# Reading the interface between a minibinder and dihydrofolate reductase

Target, a bacterial dihydrofolate reductase: MNSLPLVLVVAVAENGVIGRDQQLPWRIPGDMKHFKAVTMGKPMVMGRKNYDSIGRPLPGRTSIVLTRNTNWRAEGVLVAHSLDEALKLANEDARKTGAKEIAVIGGTALFEETLPIAAKIELTEVHAKPEGDVYFPKYDRSAFRETRREGPMQSEKDDHAFSVVTLERKP

Starting design, a 66-residue minibinder: SGGYSLEAFFFYVGLLDMPTPEEVKELFKETVERVKKKGNPNFKKFKKQAKKIAKEFIKKIEEANQ

The two are predicted to dock like this:
Amino acid sequence: MNSLPLVLVVAVAENGVIGRDQQLPWRIPGDMKHFKAVTMGKPMVMGRKNYDSIGRPLPGRTSIVLTRNTNWRAEGVLVAHSLDEALKLANEDARKTGAKEIAVIGGTALFEETLPIAAKIELTEVHAKPEGDVYFPKYDRSAFRETRREGPMQSEKDDHAFSVVTLERKP
Amino acid sequence: SGGYSLEAFFFYVGLLDMPTPEEVKELFKETVERVKKKGNPNFKKFKKQAKKIAKEFIKKIEEANQ
């Protein structure tokens, strides 16, 4: 059975930074609204540490947590112990909900593992070069076509200007 | 200055779906207690961020209902 397209959802600064000390090096409510918009209605695949930061299932987005810990459980969460298992669970969930894509929201290891097979990246380009110690993995960006761009934009509460970009893998 | 915790990020995202001030307050209390129990060394910073976020959302909800 063919898998639905994987869509990576990530905000990346101009210098490649996505994090610092298990935090974001920015506060951008505009990106938080975008995150909701691109993930709503989709199964969300994530690492266990990322789920620990959420702490509960987000409404309208089934949480699928990838962990090697076979004893790990959380209420309302689908648990997987391999990427293949996570994708099987995500596709089964999407059949029930009508979702057309599977969202991958991190962390870095999961992005590295899924980038080679990602159909799409919903990329927030943060127009800044903050200090950080967590970077988006290197990948072949020429394998993707930019199909949408909105921005730069910045509301008064956003720390930086940002653009929302859709990258779709070339045939 | 300083970072914005992933807990605060996802707290904000979760509030985008909350239709009432009571739901915002309930999520705030639950989230603060969970993060406190984890022993996060940045708990005080997180709580300050989350409190500001919750107040903003309650204000927006109340203004929209006028």

All structures and binding changes here come from computational prediction, not from laboratory measurement.

The site has a hydrophobic centre, formed by the target's Leu24, Met32, Phe35, Ile54 and Leu58, bordered by charged residues such as Asp31, Lys33, Lys36, Asp52, Arg56 and Arg61. The binder lays its first helix across this surface. Its N-terminal loop runs beside target Leu24, its second helix faces the stretch from Asp52 to Arg56, and its third helix reaches Lys157. Each mutant is made from, and compared with, the best design so far, called the incumbent.

## The hydrophobic centre and the flank at target Arg56

In the F9Y/G14F mutant, the predicted interaction with the target is strengthened. Both positions lie in helix 1. Binder Gly14 only grazes target Arg56 and Leu58, whereas Phe14 rests against Ile54, Arg56, Pro57, Leu58 and Pro59. Binder Tyr9 keeps the old phenylalanine's contacts with target Leu24 and Met32, though in this model it loses Phe35. Elsewhere, binder Tyr4 gains a backbone hydrogen bond with target Trp26, and binder Val13 and Asp17 settle against target Leu58 and Lys36, respectively. Filling the space left by glycine is a plausible source of the gain, but neither substitution is tested alone. Both are carried forward.

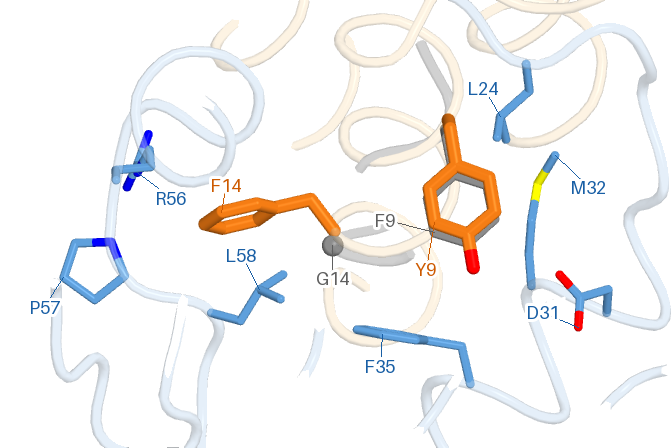
F9Y/G14F, with old side chains in gray, new ones in orange, and target residues including Leu24, Met32, Phe35, Arg56 and Leu58 in blue. Only one of the repeated predictions is pictured each time, with dashes for its possible hydrogen bonds; the text counts only contacts that most of the models share.

Once R34I is introduced, the modelled interaction weakens sharply. From helix 2, binder Arg34 hydrogen-bonds to the backbone of target Asp52 and Ile54 and lies against Gly55. Isoleucine is shorter, and its side chain cannot donate hydrogen bonds. The mutant cannot be placed reliably on the target, so blaming the loss of these bonds is an inference. Arg34 stays.

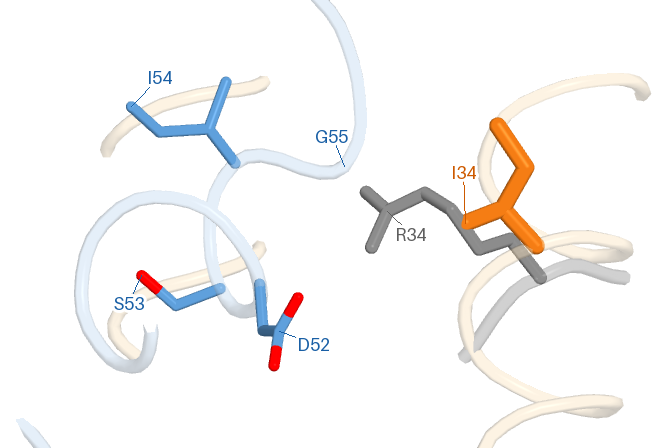
R34I beside target Asp52, Ser53, Ile54 and Gly55.

The L27V mutant's affinity is predicted to be higher than the incumbent's. Binder Leu27, also in helix 2, presses against target Arg56, which the smaller valine hardly reaches. Binder Glu30 now meets that arginine, while binder Phe14 loses its contact with target Pro57. Trimming the leucine may let the arginine settle beside an acidic partner better suited to its charge. Val27 joins the incumbent.

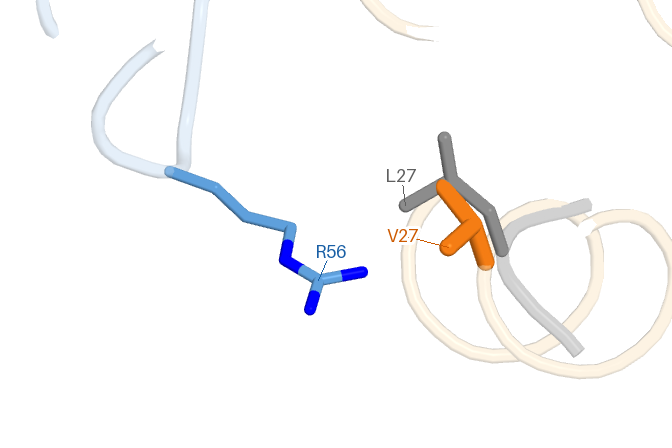
L27V beside target Arg56.

## Along the binder's first helix

Following E7D/Y9R, predicted binding is greatly reduced. In the incumbent, binder Glu7 rests on target Ser53, and binder Tyr9 now contacts target Leu24, Met32 and Phe35 while hydrogen-bonding to Asp31. The mutant has no dependable bound arrangement to inspect. Putting a charge among hydrophobic residues is a likely cost, although shortening residue 7 could also contribute. Neither substitution is kept.

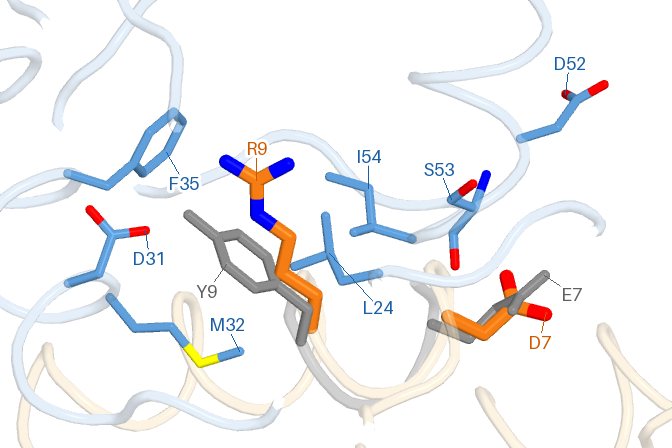
E7D/Y9R with target Leu24, Asp31, Met32, Phe35 and Asp52 to Ile54.

In the S1P/Y9R mutant, the computed interaction is much weaker. Binder Ser1 has no consistent partner, and Pro1 only brushes target Arg20. Binder Arg9 still reaches target Leu24 and Met32 and forms a salt bridge with Asp31, but the Phe35 contact is gone. A salt bridge need not repay the cost of stripping water from a charge and removing an aromatic ring. That may be the problem here, though the proline's effect cannot be separated. The incumbent stands.

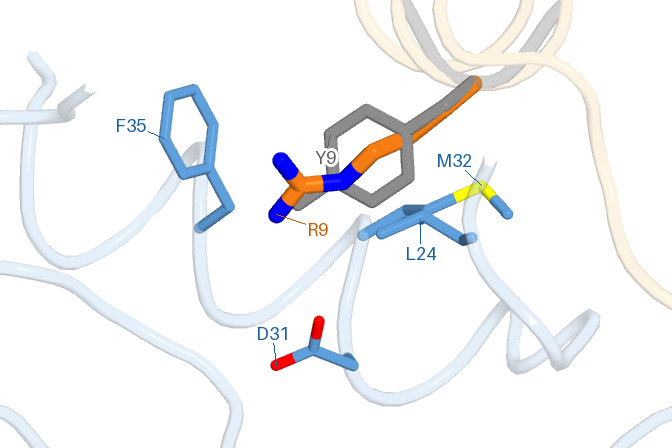
Y9R among target Leu24, Asp31, Met32 and Phe35.

Once Y12F/E30Q is introduced, the predicted interaction weakens markedly. Binder Phe12 lies against target Pro29 and Met32, just as the tyrosine does. In helix 2, the neutral Gln30 keeps only a faint contact with target Arg56. Losing the attraction to that arginine is a reasonable suspect, but the missing tyrosine hydroxyl may matter too, and these small contact changes do not fully explain so large a drop. Tyr12 and Glu30 remain.

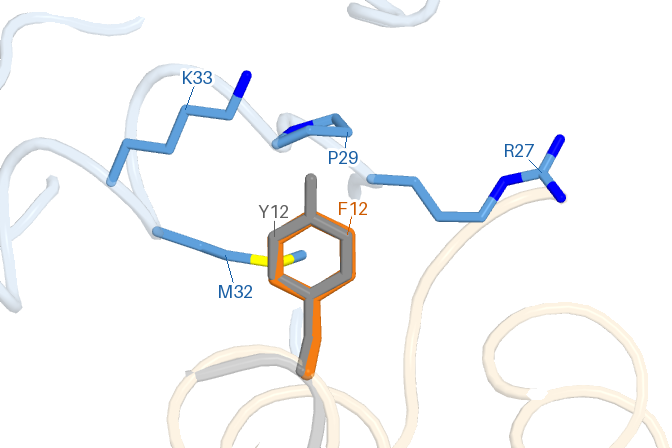
Y12F near target Arg27, Pro29, Met32 and Lys33.

The F10L/L16V mutant's computed affinity is far below the incumbent's. Binder Phe10 spans target Phe35, Ser53 and Ile54. Binder Leu16 lies along target Lys33 and Lys36, and its backbone hydrogen-bonds to Lys36. Both replacements are smaller and may leave gaps, and valine is also less favourable in a helix. The mutant's placement is too uncertain to check these ideas, and the pair is dropped.

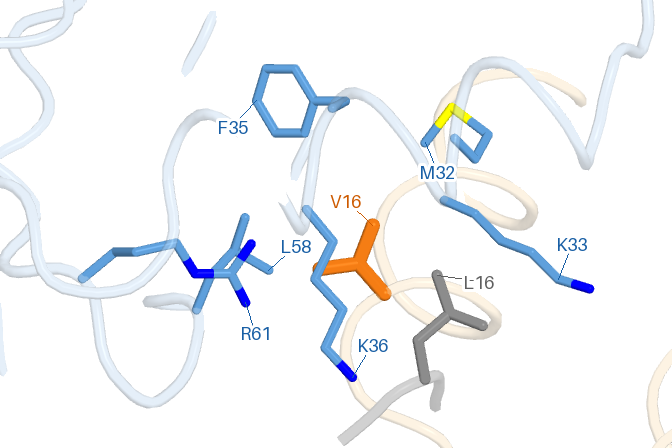
L16V with target Met32, Lys33, Phe35, Lys36, Leu58 and Arg61.

Following Y4S/L16E, modelled binding falls steeply. Binder Tyr4, in the N-terminal loop, pairs its backbone with that of target Leu24 and rests against Arg27 and Met32. Serine could keep the backbone bond but offers little surface. Glutamate at binder position 16 might seem a match for two lysines, yet leucine probably exploits their hydrocarbon stems. No trustworthy complex emerges to show which loss matters more, and neither change is retained.

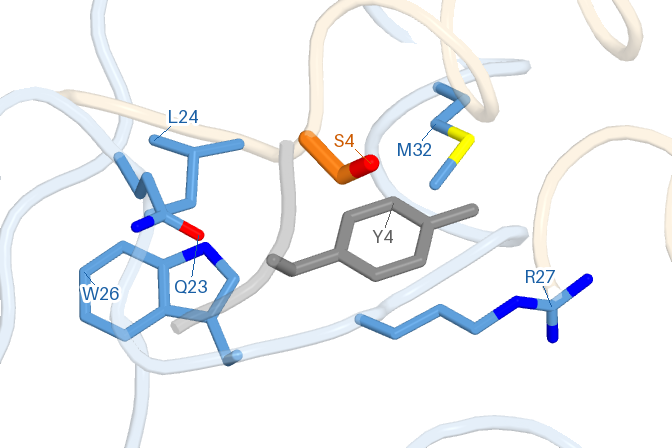
Y4S, with the mutant laid onto the earlier design's pose, beside target Gln23, Leu24, Trp26, Arg27 and Met32.

## Polar contacts at target Gln23, Arg61 and Asp31

In the N42H mutant, the predicted interaction is weakened. Binder Asn42, in the loop between helices 2 and 3, only skims target Gln23. Histidine leans on Gln23 and hydrogen-bonds to it, as well as to the side chain and backbone of target Asp21. Meanwhile, binder Glu30 loses touch with target Arg56. The contacts do not clearly explain the decline, a reminder that extra hydrogen bonds do not guarantee improvement. Asn42 stays.

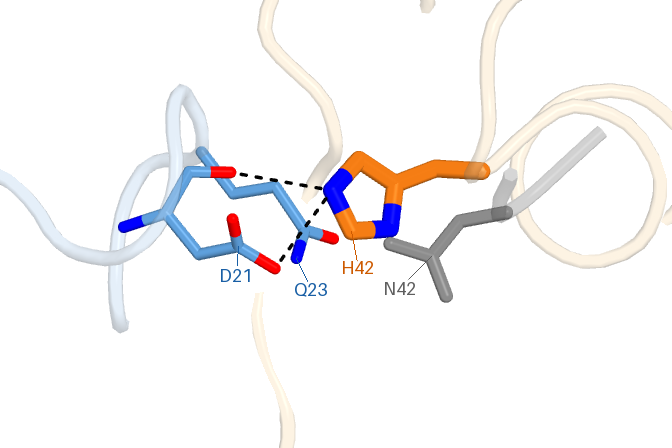
N42H beside target Asp21 and Gln23.

Once D17N/K38R is introduced, the computed interaction weakens. Binder Asp17, in helix 1, forms salt bridges with target Lys36 and Arg61. Asparagine preserves its contact with target Pro59 but replaces those bridges with a hydrogen bond to Arg61. In helix 2, binder Arg38 trades the lysine's hydrogen bond to the backbone of target Asp52 for packing and a salt bridge with that residue. The lost charge at position 17 plausibly hurts, though either substitution could be responsible. Both are set aside.

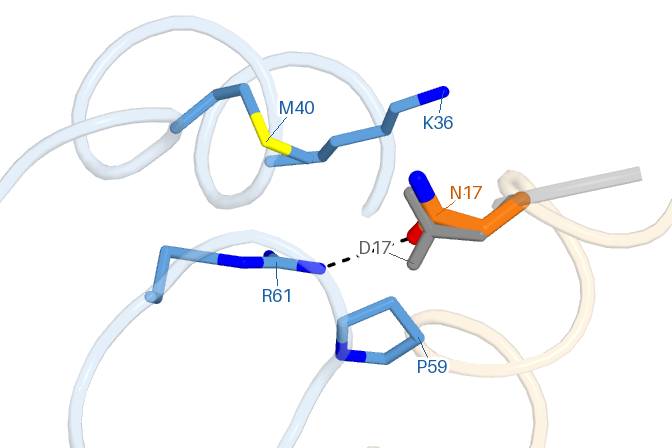
D17N with target Lys36, Met40, Pro59 and Arg61.

The Y9H mutant's affinity is predicted to be much lower than the incumbent's. Binder His9 retains target Leu24 and Met32 but loses both Phe35 and the hydrogen bond to Asp31. The contact between binder Glu30 and target Arg56 also disappears. Histidine is smaller and more polar than tyrosine, so this result, together with the arginine mutants, suggests that the pocket prefers a large, uncharged aromatic ring. Tyr9 is kept.

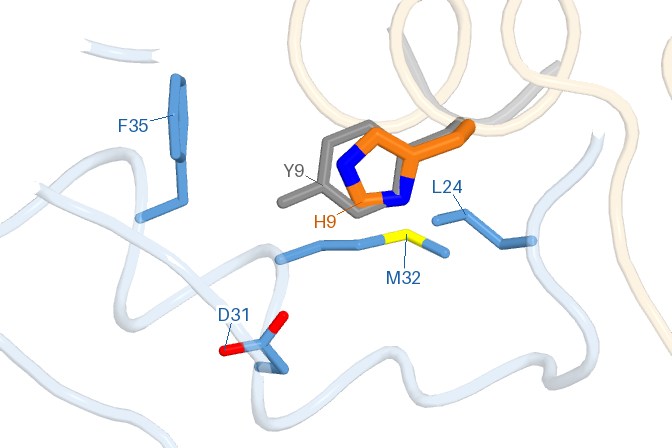
Y9H among target Leu24, Asp31, Met32 and Phe35.

Following N42D/K45R, predicted binding is reduced. Binder Asn42 and Lys45, the latter in helix 3, have only glancing contact with target Gln23, and both replacements hydrogen-bond to it. Nothing in these contacts accounts for the loss, although exposed hydrogen bonds often gain little because water is an equally good partner. The incumbent is unchanged.

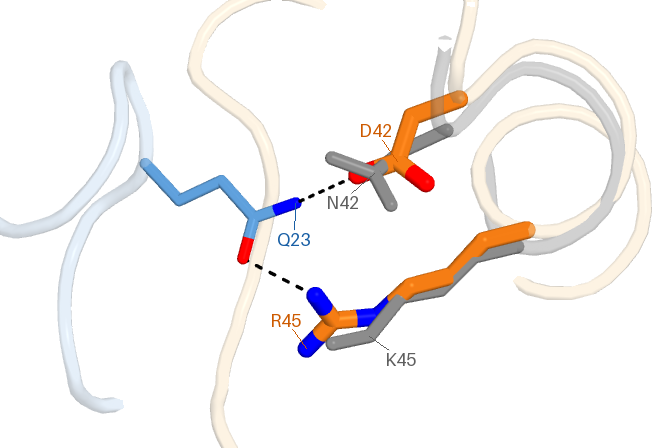
N42D/K45R beside target Gln23.

## The rims at target Lys36 and Arg20

In the L16A/I53M mutant, the modelled interaction is greatly weakened. Alanine removes most of the side chain that binder Leu16 lays along target Lys33 and Lys36. Binder Ile53, in helix 3, has no lasting contact with the target, so methionine there might act through the binder's own fold. The prediction leaves the binding mode unresolved, and the two effects cannot be separated. Neither change goes forward.

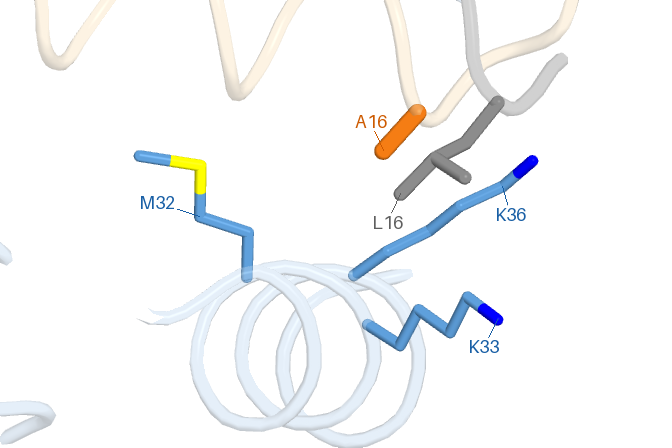
L16A beside target Met32, Lys33 and Lys36.

Once G3Y is introduced, the predicted interaction strengthens. Binder Gly3, in the N-terminal loop, scarcely meets target Gln23 and Leu24. Tyrosine spreads across target Arg20, Gln23 and Pro25 and hydrogen-bonds to Arg20 and the backbone of Glu131. Its ring and hydroxyl seem well matched to this partly polar surface. The gain comes even though binder Glu30 loses its packing against target Arg56, so that same loss is unlikely by itself to explain the N42H and Y9H results. Tyr3 enters the incumbent.

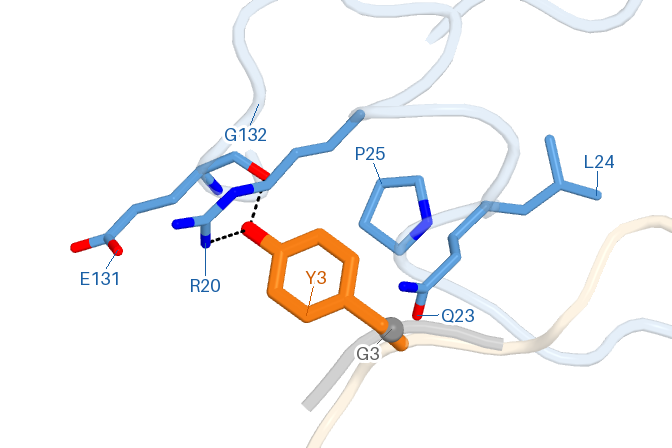
G3Y with target Arg20, Gln23, Leu24, Pro25, Glu131 and Gly132.

The L16Y mutant's computed affinity is far lower than the incumbent's. Binder Tyr16 keeps the contacts with target Lys33 and Lys36, including the backbone hydrogen bond, and adds Met32. However, binder Tyr9 loses its hydrogen bond to target Asp31. The bulkier ring may nudge helix 1 out of position, though the contacts do not establish this. A close fit for leucine would also agree with the valine, glutamate and alanine mutants, each of which carries a second change. Leu16 stays.

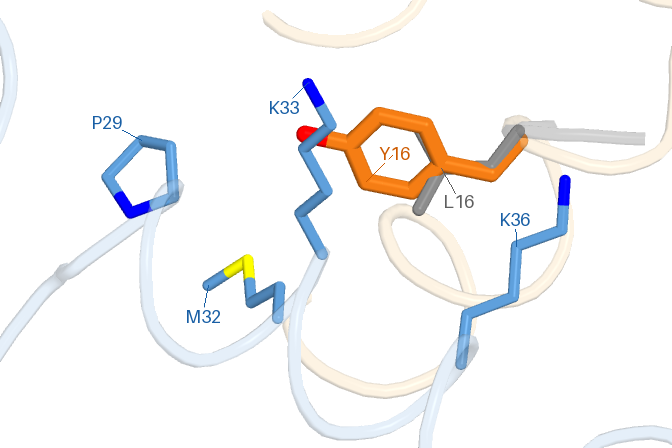
L16Y near target Pro29, Met32, Lys33 and Lys36.

Following Y9R/D17E, predicted binding is sharply reduced. Binder Glu17 preserves the aspartate's salt bridges with target Lys36 and Arg61 and its packing against Lys36 and Pro59. Binder Arg9 keeps target Leu24 and Met32 but engages neither Phe35 nor Asp31, and binder Tyr3 slips away from target Gln23. Arginine is the likelier cause, since every mutant containing it fares much worse, but it is never tested alone. The pair is not adopted.

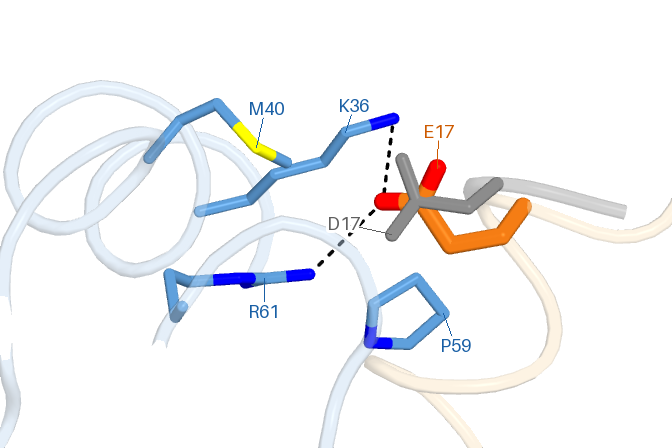
D17E with target Lys36, Met40, Pro59 and Arg61.

## The interface as a whole

The best design carries G3Y/F9Y/G14F/L27V. Its interface is modelled with confidence, and its predicted binding is far better than that of the starting design.

Final sequence: SGYYSLEAYFFYVFLLDMPTPEEVKEVFKETVERVKKKGNPNFKKFKKQAKKIAKEFIKKIEEANQ

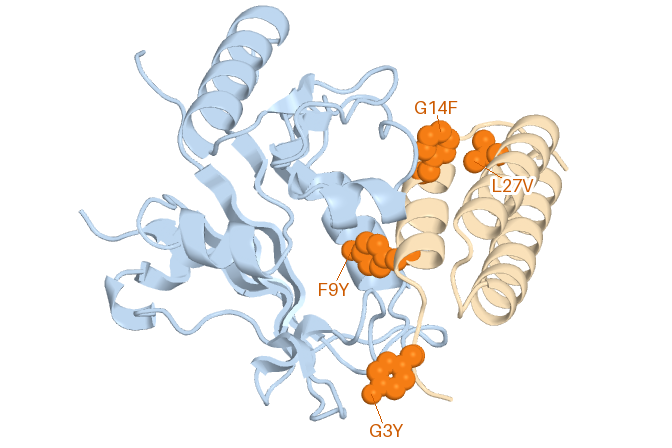
The final complex, with the target in pale blue, the binder in pale orange, and side chains that differ from the start as orange spheres.

The predictions favor a first helix that covers the target's hydrophobic centre with aromatic residues at binder positions 9, 10, 12 and 14, supported by Leu6 and Val13. Tyrosine suits position 9, where it can reach both target Phe35 and Asp31, and leucine fares best of the residues tried at 16. In the binder's N-terminal loop, Tyr3 and Tyr4 extend the interface with ring contacts and hydrogen bonds.

Around this centre, the favored design has an acid at binder position 17 facing target Lys36 and Arg61, and an arginine at 34 to hydrogen-bond to the target backbone. A compact valine at binder position 27 accompanies Glu30, which forms a salt bridge with target Arg56 in the final model.

The predictions argue against histidine at binder position 9, tyrosine at 16 and isoleucine at 34. With less certainty, because the evidence comes from paired substitutions, they also discourage arginine at 9, smaller side chains at 4, 10 and 16, and neutralizing the acids at 17 and 30. Added hydrogen bonds to target Gln23 from binder positions 42 and 45 bring no predicted benefit.